The target is a DUF5615 domain-containing protein from Thermaceae.

Target sequence: MKLLLDENLEAAILRGLLRLSPGLDVVRVVDVGLAGAPDQAVLAWAAEQGRVVVSRDRATMSLEAARRIESGEPMPGLLLIRRRASVGEVLRALELILACAQEGELEGVIEYIPF

Starting nanobody sequence: QVQLVETGGGLVQPGGSLRLSCTASGFTFRRHRMYWVRQAPGKGLEWLSGINFLGIPASYARSVKGRFTISRDNAKNTLYLQMNSLQPDDTAVYFCVKDNRYSPGDDPPDYWGQGTQVTVSS

This is the structural model for those sequences.
Amino acid sequence: MKLLLDENLEAAILRGLLRLSPGLDVVRVVDVGLAGAPDQAVLAWAAEQGRVVVSRDRATMSLEAARRIESGEPMPGLLLIRRRASVGEVLRALELILACAQEGELEGVIEYIPF
Amino acid sequence: QVQLVETGGGLVQPGGSLRLSCTASGFTFRRHRMYWVRQAPGKGLEWLSGINFLGIPASYARSVKGRFTISRDNAKNTLYLQMNSLQPDDTAVYFCVKDNRYSPGDDPPDYWGQGTQVTVSS
């Protein structure tokens, strides 16, 4: 599974992910030239790369992801962090997903974390 | 053509167990959150639990926590509710419910099965 971390996620999330899964293919929006990019561009780039997006942007990101699914455009997955989730709760949920989800299983999935 | 067909209801003695099944068709089952909801005679709807695409349950209604288990088999397009230690207050019509879209919000589910009757009586 390949991840794209949206802008404004806590640095501890990235560090925790790499500690739990050192070989994890994860990049941040800010590191791939998409800082400040509209949600459409972030999701389009994630789709081209086969990356599941992790974001706190519950409104506009989710609407664009839904639009892609309804139009038949690729959407490898969108994981939305609940408003009051701690870093620890997010990491436990991501660990579960990384351990349990098979390749491509998040295609067309929009889901809140923690569960 | 979304279809949700519940089976496995019936008459059971107090303390008994039942397993409800809900067979789904007409949509990509594995991508959707699913729910069990019940309605006892003369009462409102009670949301028992939901389950996400990975088969991880949401919090259970307090009335059933520890006795009921929601699960799914995505290969069979089937949602399950295992009901143990049944009590007369569990008598209700049990509905299988599908998420209404891919939205992450709290939008109401858009499709309900016909329901299956569970009666717990001596």

All structures here are computed, and every statement about binding is a prediction drawn from a modelled interface, not a measurement.

## Mutant 1

What happens when the nanobody takes Arg30 to Asn, Arg33 to His, Asn52 to Phe and Pro104 to Met? It is predicted to bind worse, so the starting sequence remains the working design. Arg30 and Arg33 originally hydrogen-bond to the target backbone at Glu105 and Ile110, and Arg33 forms a salt bridge with target Glu111. Shorter, largely neutral replacements may lose these links, but the mutant cannot be placed reliably.

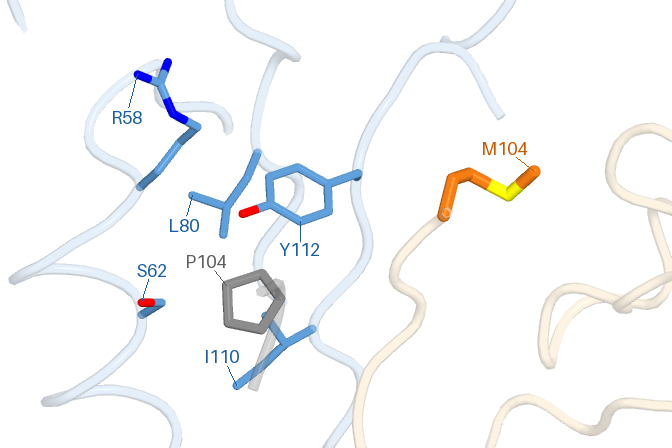
Pro104 to Met is overlaid on the earlier pose near target Ile110 and Tyr112, with the old side chain gray, the new one orange and target residues blue. These views use one predicted model apiece and draw its polar contacts as dashes; the discussion ignores those that don't recur across predictions.

## Mutant 2

How do Asn52 to Met and Phe53 to Met fare in the binder's CDR2 loop? The modelled interaction gets weaker, and neither is kept. Asn52 touches target Phe115, while Phe53 lies against target Leu106, Val109 and Glu111. Flexible methionine may cover that surface less well than a flat ring, though its contacts are uncertain.

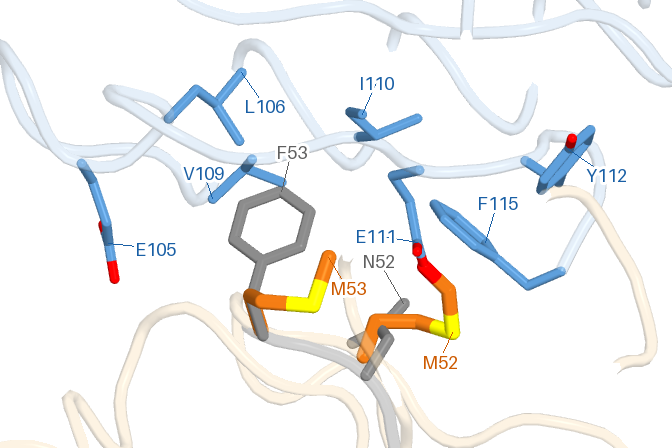
Phe53 to Met and Asn52 to Met appear with target Leu106, Val109, Glu111 and Phe115.

## Mutant 3

What if two aromatics become branched residues, Phe53 to Val and Tyr102 to Ile? This is a poorer predicted binder. Tyr102, in CDR3, rests on target Ile69 and Ile110, so both replacements remove a ring from a largely hydrophobic patch. Reduced reach is a plausible cause, with no dependable structure to confirm it.

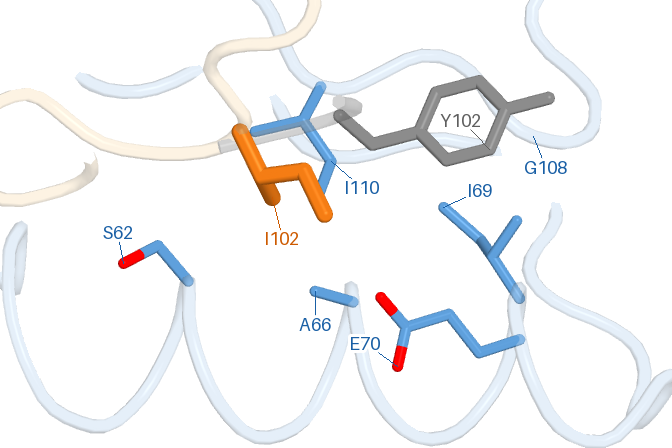
Tyr102 to Ile is laid onto the earlier pose beside target Ala66, Ile69 and Ile110.

## Mutant 4

What comes of Arg31 to Ser and Arg33 to Leu in CDR1? The mutant is predicted to bind more weakly. In the working design, Arg31 hydrogen-bonds to the backbone of target Glu107 and lies along Gly108 and Val109. The new arrangement is unclear, but serine has little of that reach, and leucine cannot form Arg33's salt bridge.

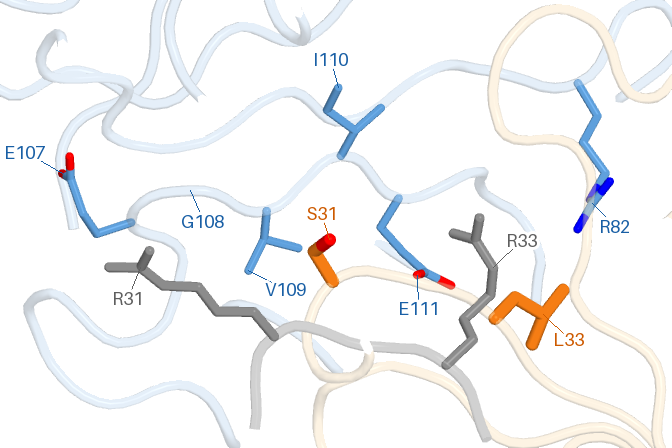
Arg31 to Ser and Arg33 to Leu are shown with target Glu107, Val109 and Glu111.

## Mutant 5

Where do Arg33 to His, Phe53 to Val, Leu54 to Phe and Ile56 to Phe lead? Predicted binding worsens, and the starting sequence stays. Leu54 normally meets target Ile97, Cys100 and Ala101, and Ile56 meets target Leu96 and Phe115. Rings might crowd this patch, but the mutant's position is unresolved, and the other replacements could equally be responsible.

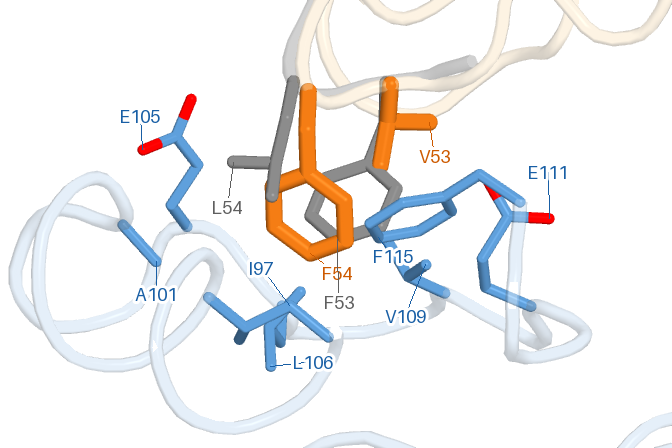
Leu54 to Phe and Phe53 to Val appear near target Ile97, Ala101, Leu106 and Val109.

## Mutant 6

What do two prolines do, Asn52 to Pro and Arg101 to Pro? The mutant is predicted to bind better and becomes the working design. Pro52 keeps the contact with target Phe115, and Pro101 settles against target Ile110, whereas Arg101 has no lasting partner. Binder Pro57 also gains a contact with Phe115.

There are costs: binder Arg33 loses its backbone hydrogen bond and comes near the like-charged target Arg82, while binder Ile56 and Pro104 let go of target Phe115 and Tyr112, respectively. Proline restricts backbone motion, so stiffer loops and the new packing may outweigh these losses. Neither proline can be credited alone.

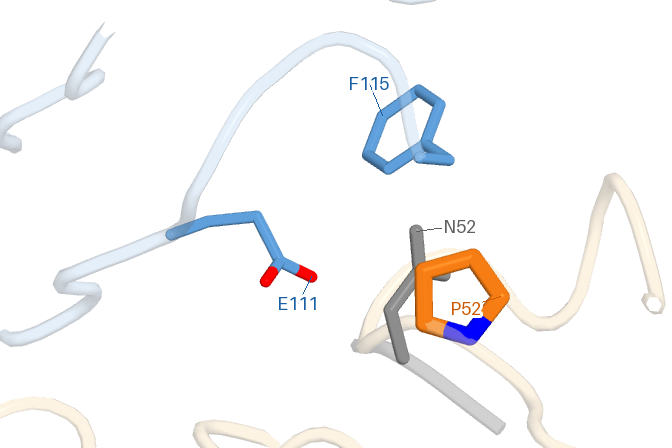
Asn52 to Pro is shown beside target Glu111 and Phe115.

## Mutant 7

How does the design respond to Tyr102 to Leu, Gly105 to Tyr, Asp106 to Glu and Pro108 to Gly? The modelled interaction gets much stronger, and all four join the working design. Where Tyr102 touches target Ala66 and Ile110, Leu102 fits against the target helix at Ser62, Leu63 and Ala66.

Asp106 pairs with target Arg83. Glu106, one carbon longer, instead forms salt bridges with target Arg58 and Arg82, hydrogen-bonds to the backbone of Arg83 and leans on Tyr112. Binder Asp107 now also engages target Arg82 and Tyr112, although it approaches the negative Glu111. Acids reaching into this arginine cluster, together with leucine's fit, plausibly explain the gain. Tyr105 and Gly108 make no persistent contact, so any contribution from them is probably through loop shape.

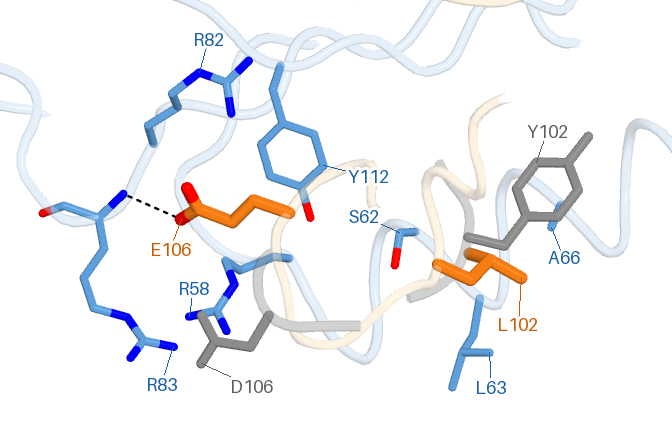
Tyr102 to Leu and Asp106 to Glu appear with target Arg58, Ser62, Leu63, Ala66, Arg82 and Arg83.

## Mutant 8

What follows from Phe53 to Tyr and Pro101 to Leu? The result is a far poorer predicted binder, and both are dropped. Tyrosine adds a hydroxyl to the ring that meets target Leu106 and Val109, and leucine removes proline's constraint beside target Ile110. Either could matter, and no trustworthy pose distinguishes them.

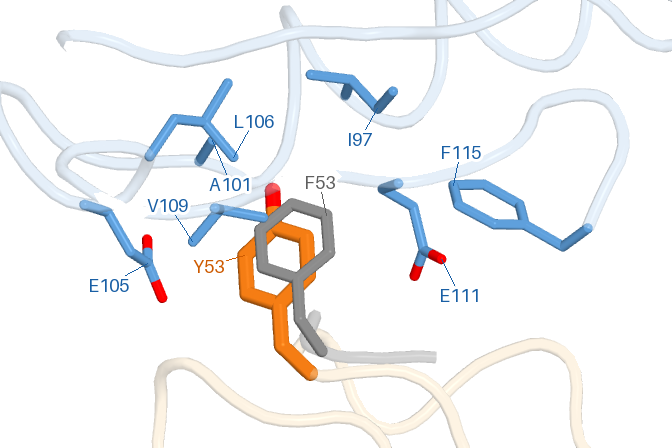
Phe53 to Tyr is shown among target Leu106, Val109 and Glu111.

## Mutant 9

What about Arg33 to Tyr, Pro101 to Gly, Leu102 to Tyr and Pro109 to Leu? This mutant is predicted to bind far worse. It gives up the charge that pairs with target Glu111, the proline on target Ile110 and the leucine on the target helix. Its own contacts cannot be assigned, but several supports may fail together.

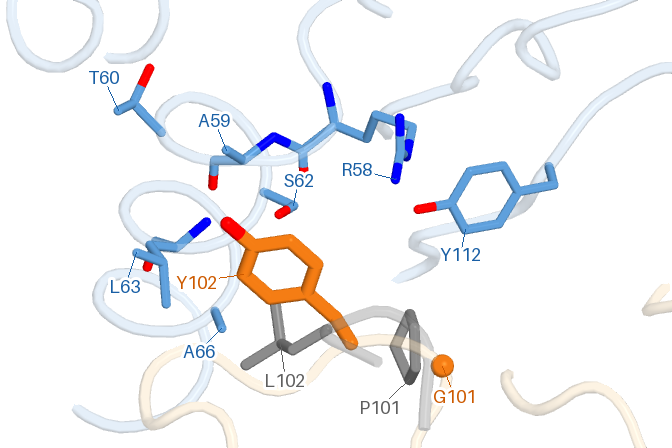
Leu102 to Tyr and Pro101 to Gly are superimposed on the earlier pose near target Ser62, Leu63 and Ala66.

## Mutant 10

How do Pro101 to Arg, Leu102 to Tyr, Tyr105 to Asp and Pro109 to Leu compare with the working design? The modelled interaction gets much weaker. Arg101 touches target Ile69 and Ile110 and hydrogen-bonds to the backbone of Gly108, but Tyr102 keeps only target Ala66, and binder Asp107 leaves target Tyr112. Asp105 merely grazes that tyrosine. The added hydrogen bond apparently cannot make up for the lost packing.

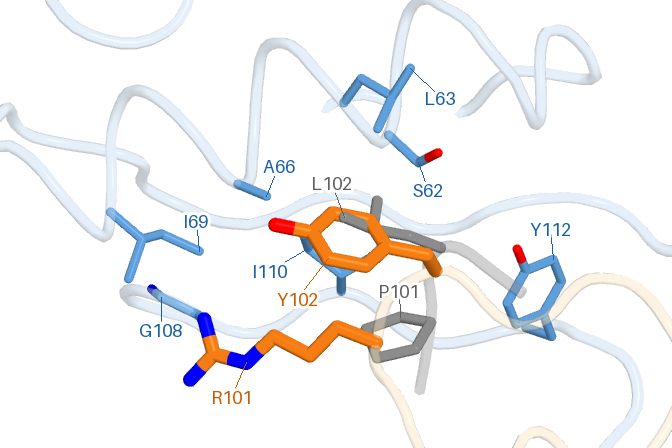
Leu102 to Tyr and Pro101 to Arg appear with target Ala66, Ile69, Gly108 and Ile110.

## Mutant 11

What is the effect of Phe53 to Trp, Leu102 to Tyr, Glu106 to Leu and Asp107 to Phe? The nanobody is predicted to bind far more weakly. Both acids facing the target's Arg58 and Arg82 become hydrophobic, and two packing residues grow. Lost charge pairing is a likely contributor, although no clear binding arrangement emerges.

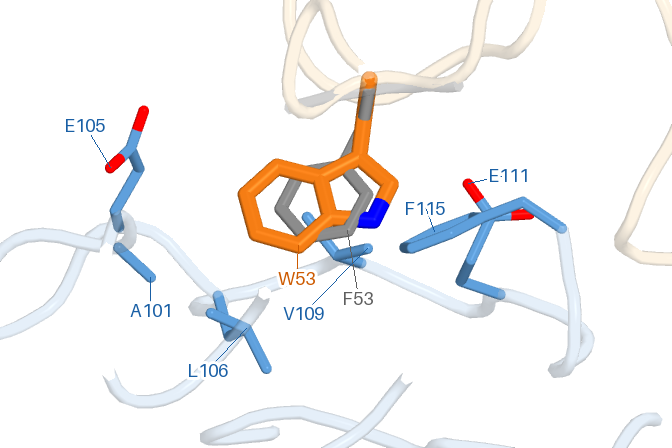
Phe53 to Trp is drawn with target Leu106, Val109 and Glu111.

## Mutant 12

Which way do Arg33 to Trp and Ile56 to Asp move the prediction? They make a much poorer predicted binder. Arg33 pairs with target Glu111 and touches Phe115, while Ile56 now rests on target Leu96 and Cys100. The mutant's placement is doubtful, but tryptophan cannot keep the salt bridge, and aspartate would be costly to bury on a nonpolar patch.

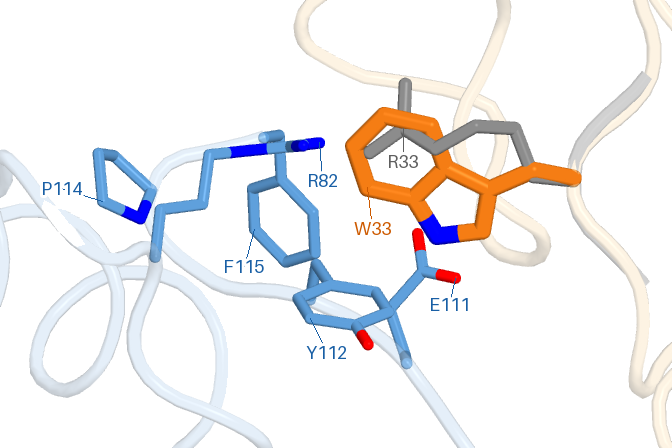
Arg33 to Trp is overlaid on the earlier pose near target Arg82, Glu111 and Phe115.

## Mutant 13

What do the conservative replacements Arg31 to Lys and Asp107 to Asn bring? The mutant is predicted to bind worse. Lys31 still lies along target Gly108 and Val109 but loses the backbone hydrogen bond to Glu107. Asn107 hydrogen-bonds to target Arg82 and Glu111, removing a repulsion at the price of a salt bridge. At least one of the original polar links seems worth more than its substitute.

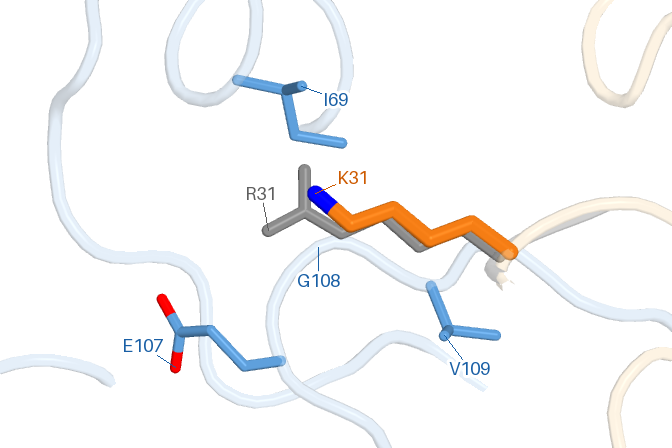
Arg31 to Lys appears beside target Glu107, Gly108 and Val109.

## Mutant 14

How does the binder fare with Arg30 to His, Arg31 to Asn, Leu102 to His and Glu106 to Val? Its modelled interaction gets far weaker. The original residues hold the target backbone at Glu105 and Glu107, the helix around Leu63 and the arginine cluster. Without a credible pose, the loss cannot be traced to any one site.

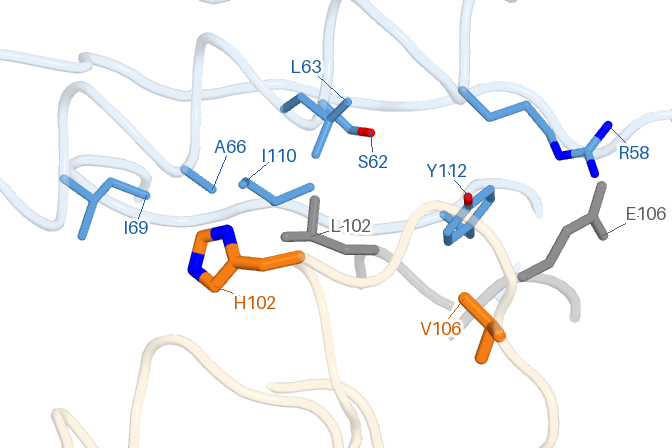
Glu106 to Val and Leu102 to His are laid onto the earlier pose near target Arg58, Leu63, Ala66 and Tyr112.

## Mutant 15

What if Pro101 to Arg, Leu102 to Tyr and Pro109 to Leu come with Tyr105 to Gly? This combination is predicted to bind much worse. Tyr102 reaches target Ser62, Leu80, Ile110 and Tyr112, hydrogen-bonding to the last, but leaves Leu63 and Ala66. Arg101 only brushes target Tyr112, and binder Glu106 loses target Arg82. A well-connected tyrosine may thus come at the expense of the surrounding loop.

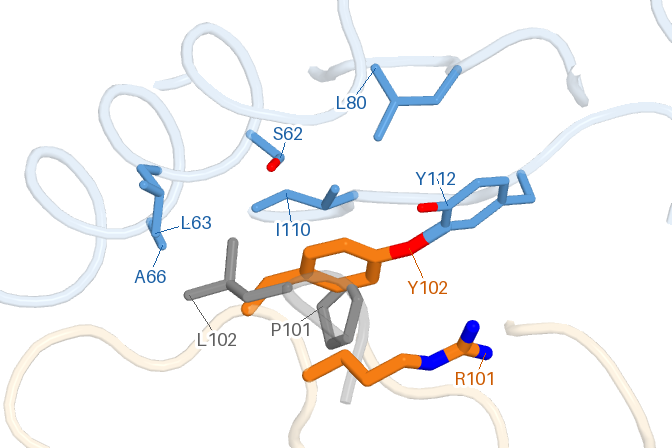
Leu102 to Tyr and Pro101 to Arg are shown with target Ser62, Leu80, Ile110 and Tyr112.

## Mutant 16

What results from Phe53 to Tyr with Leu102 to Phe? The pair is predicted to bind far more weakly. Phenylalanine keeps position 102 hydrophobic but may fit target Ser62, Leu63 and Ala66 less well than branched leucine. The hydroxyl at position 53 is an equally possible cause, and the new contacts are undetermined.

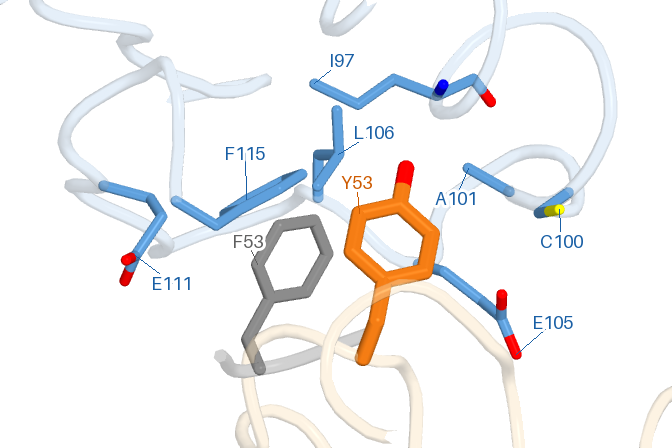
Phe53 to Tyr appears near target Ala101, Leu106 and Glu111.

## Mutant 17

Where do Arg31 to Thr, Phe53 to Trp, Asp99 to Ile and Leu102 to Trp take the design? It becomes a far poorer predicted binder. Trp53 adds a contact with target Glu105, and Ile99 removes a negative charge near target Glu111. Thr31 loses the backbone hydrogen bond to target Glu107, though binder Arg30 picks one up. Trp102 trades target Ser62 and Leu63 for Ile110, again suggesting that the helix contact matters.

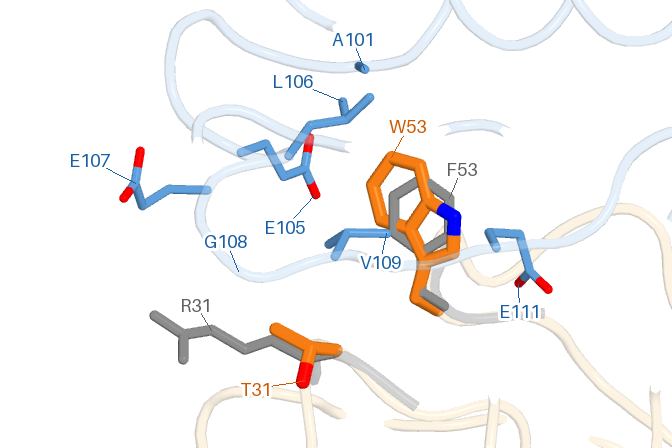
Phe53 to Trp and Arg31 to Thr are drawn with target Glu105, Leu106, Glu107 and Val109.

## Mutant 18

What happens with Leu54 to Phe, Asp99 to Ala, Tyr105 to Asp and Glu106 to Pro? The modelled interaction gets weaker. Phe54 finds room against target Leu96, Ile97, Cys100 and Phe115. Pro106, however, only touches target Arg82, with none of glutamate's polar links. Binder Asp107 also loses its salt bridge, and Pro101 leaves target Ile110, so a loosened CDR3 is the likelier explanation.

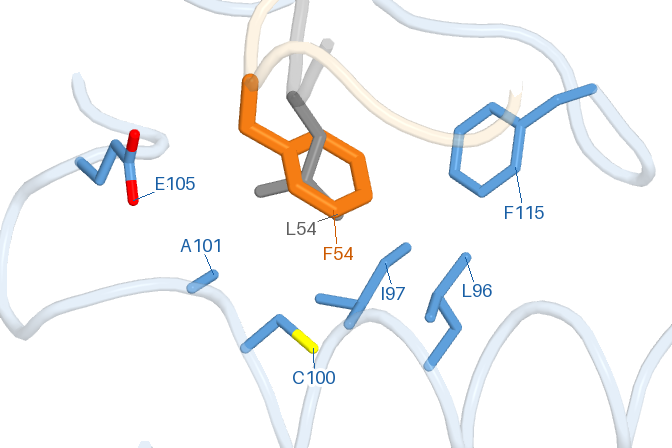
Leu54 to Phe is shown among target Leu96, Ile97, Cys100 and Phe115.

## Mutant 19

How do Phe53 to His, Pro57 to His, Pro101 to Val and Glu106 to Val turn out? The mutant is predicted to bind far worse and is set aside. Polar histidines replace Phe53, which meets target Leu106 and Val109, and Pro57, which meets target Leu96 and Phe115. Val106 cannot form salt bridges. Both packing and charge pairing may suffer, though the modelled complex is too uncertain to tell.

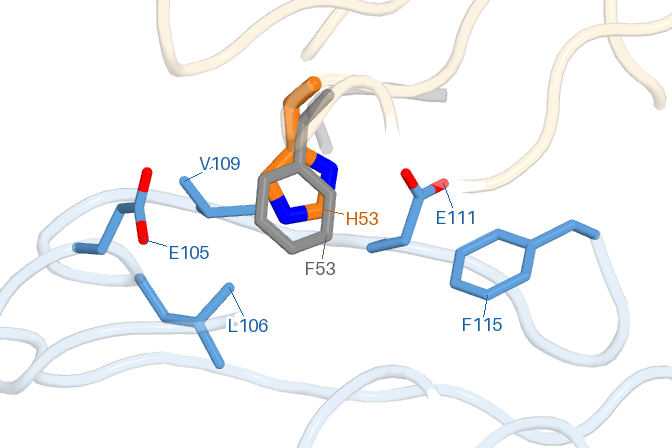
Phe53 to His appears with target Leu106, Val109, Glu111 and Phe115.

## What the predictions favor

The best design is mutant 7, predicted to bind far more tightly than the starting nanobody, with a confidently modelled interface. It carries Asn52 to Pro, Arg101 to Pro, Tyr102 to Leu, Gly105 to Tyr, Asp106 to Glu and Pro108 to Gly.

Final sequence: QVQLVETGGGLVQPGGSLRLSCTASGFTFRRHRMYWVRQAPGKGLEWLSGIPFLGIPASYARSVKGRFTISRDNAKNTLYLQMNSLQPDDTAVYFCVKDNPLSPYEDGPDYWGQGTQVTVSS

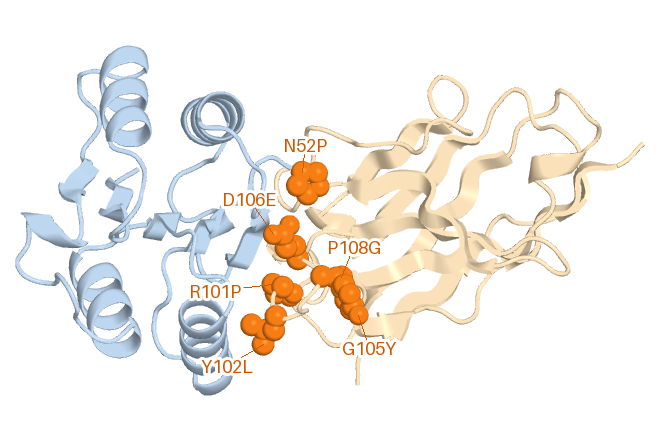
The whole final complex shows the target in pale blue and the binder in pale orange, with side chains that differ from the start as orange spheres.

In CDR1, the predictions favor arginines: at 30 and 31 to reach the target backbone, and at 33 to pair with target Glu111. In CDR2, they favor a nonpolar face of Pro52, Phe53, Leu54, Ile56 and Pro57, covering the target's surface around Leu96, Ile97, Leu106, Val109 and Phe115. In CDR3, they favor proline at 101 against target Ile110, leucine at 102 against the helix at Ser62, Leu63 and Ala66, and acids at 106 and 107 facing the target's arginines.

Because every mutant combines replacements, these preferences are inferences. Within that limit, the predictions argue against aromatic rings at binder position 102, substitutes for Phe53 or Pro101, polar groups on the CDR2 face, and removal of the charges at 33, 106 and 107.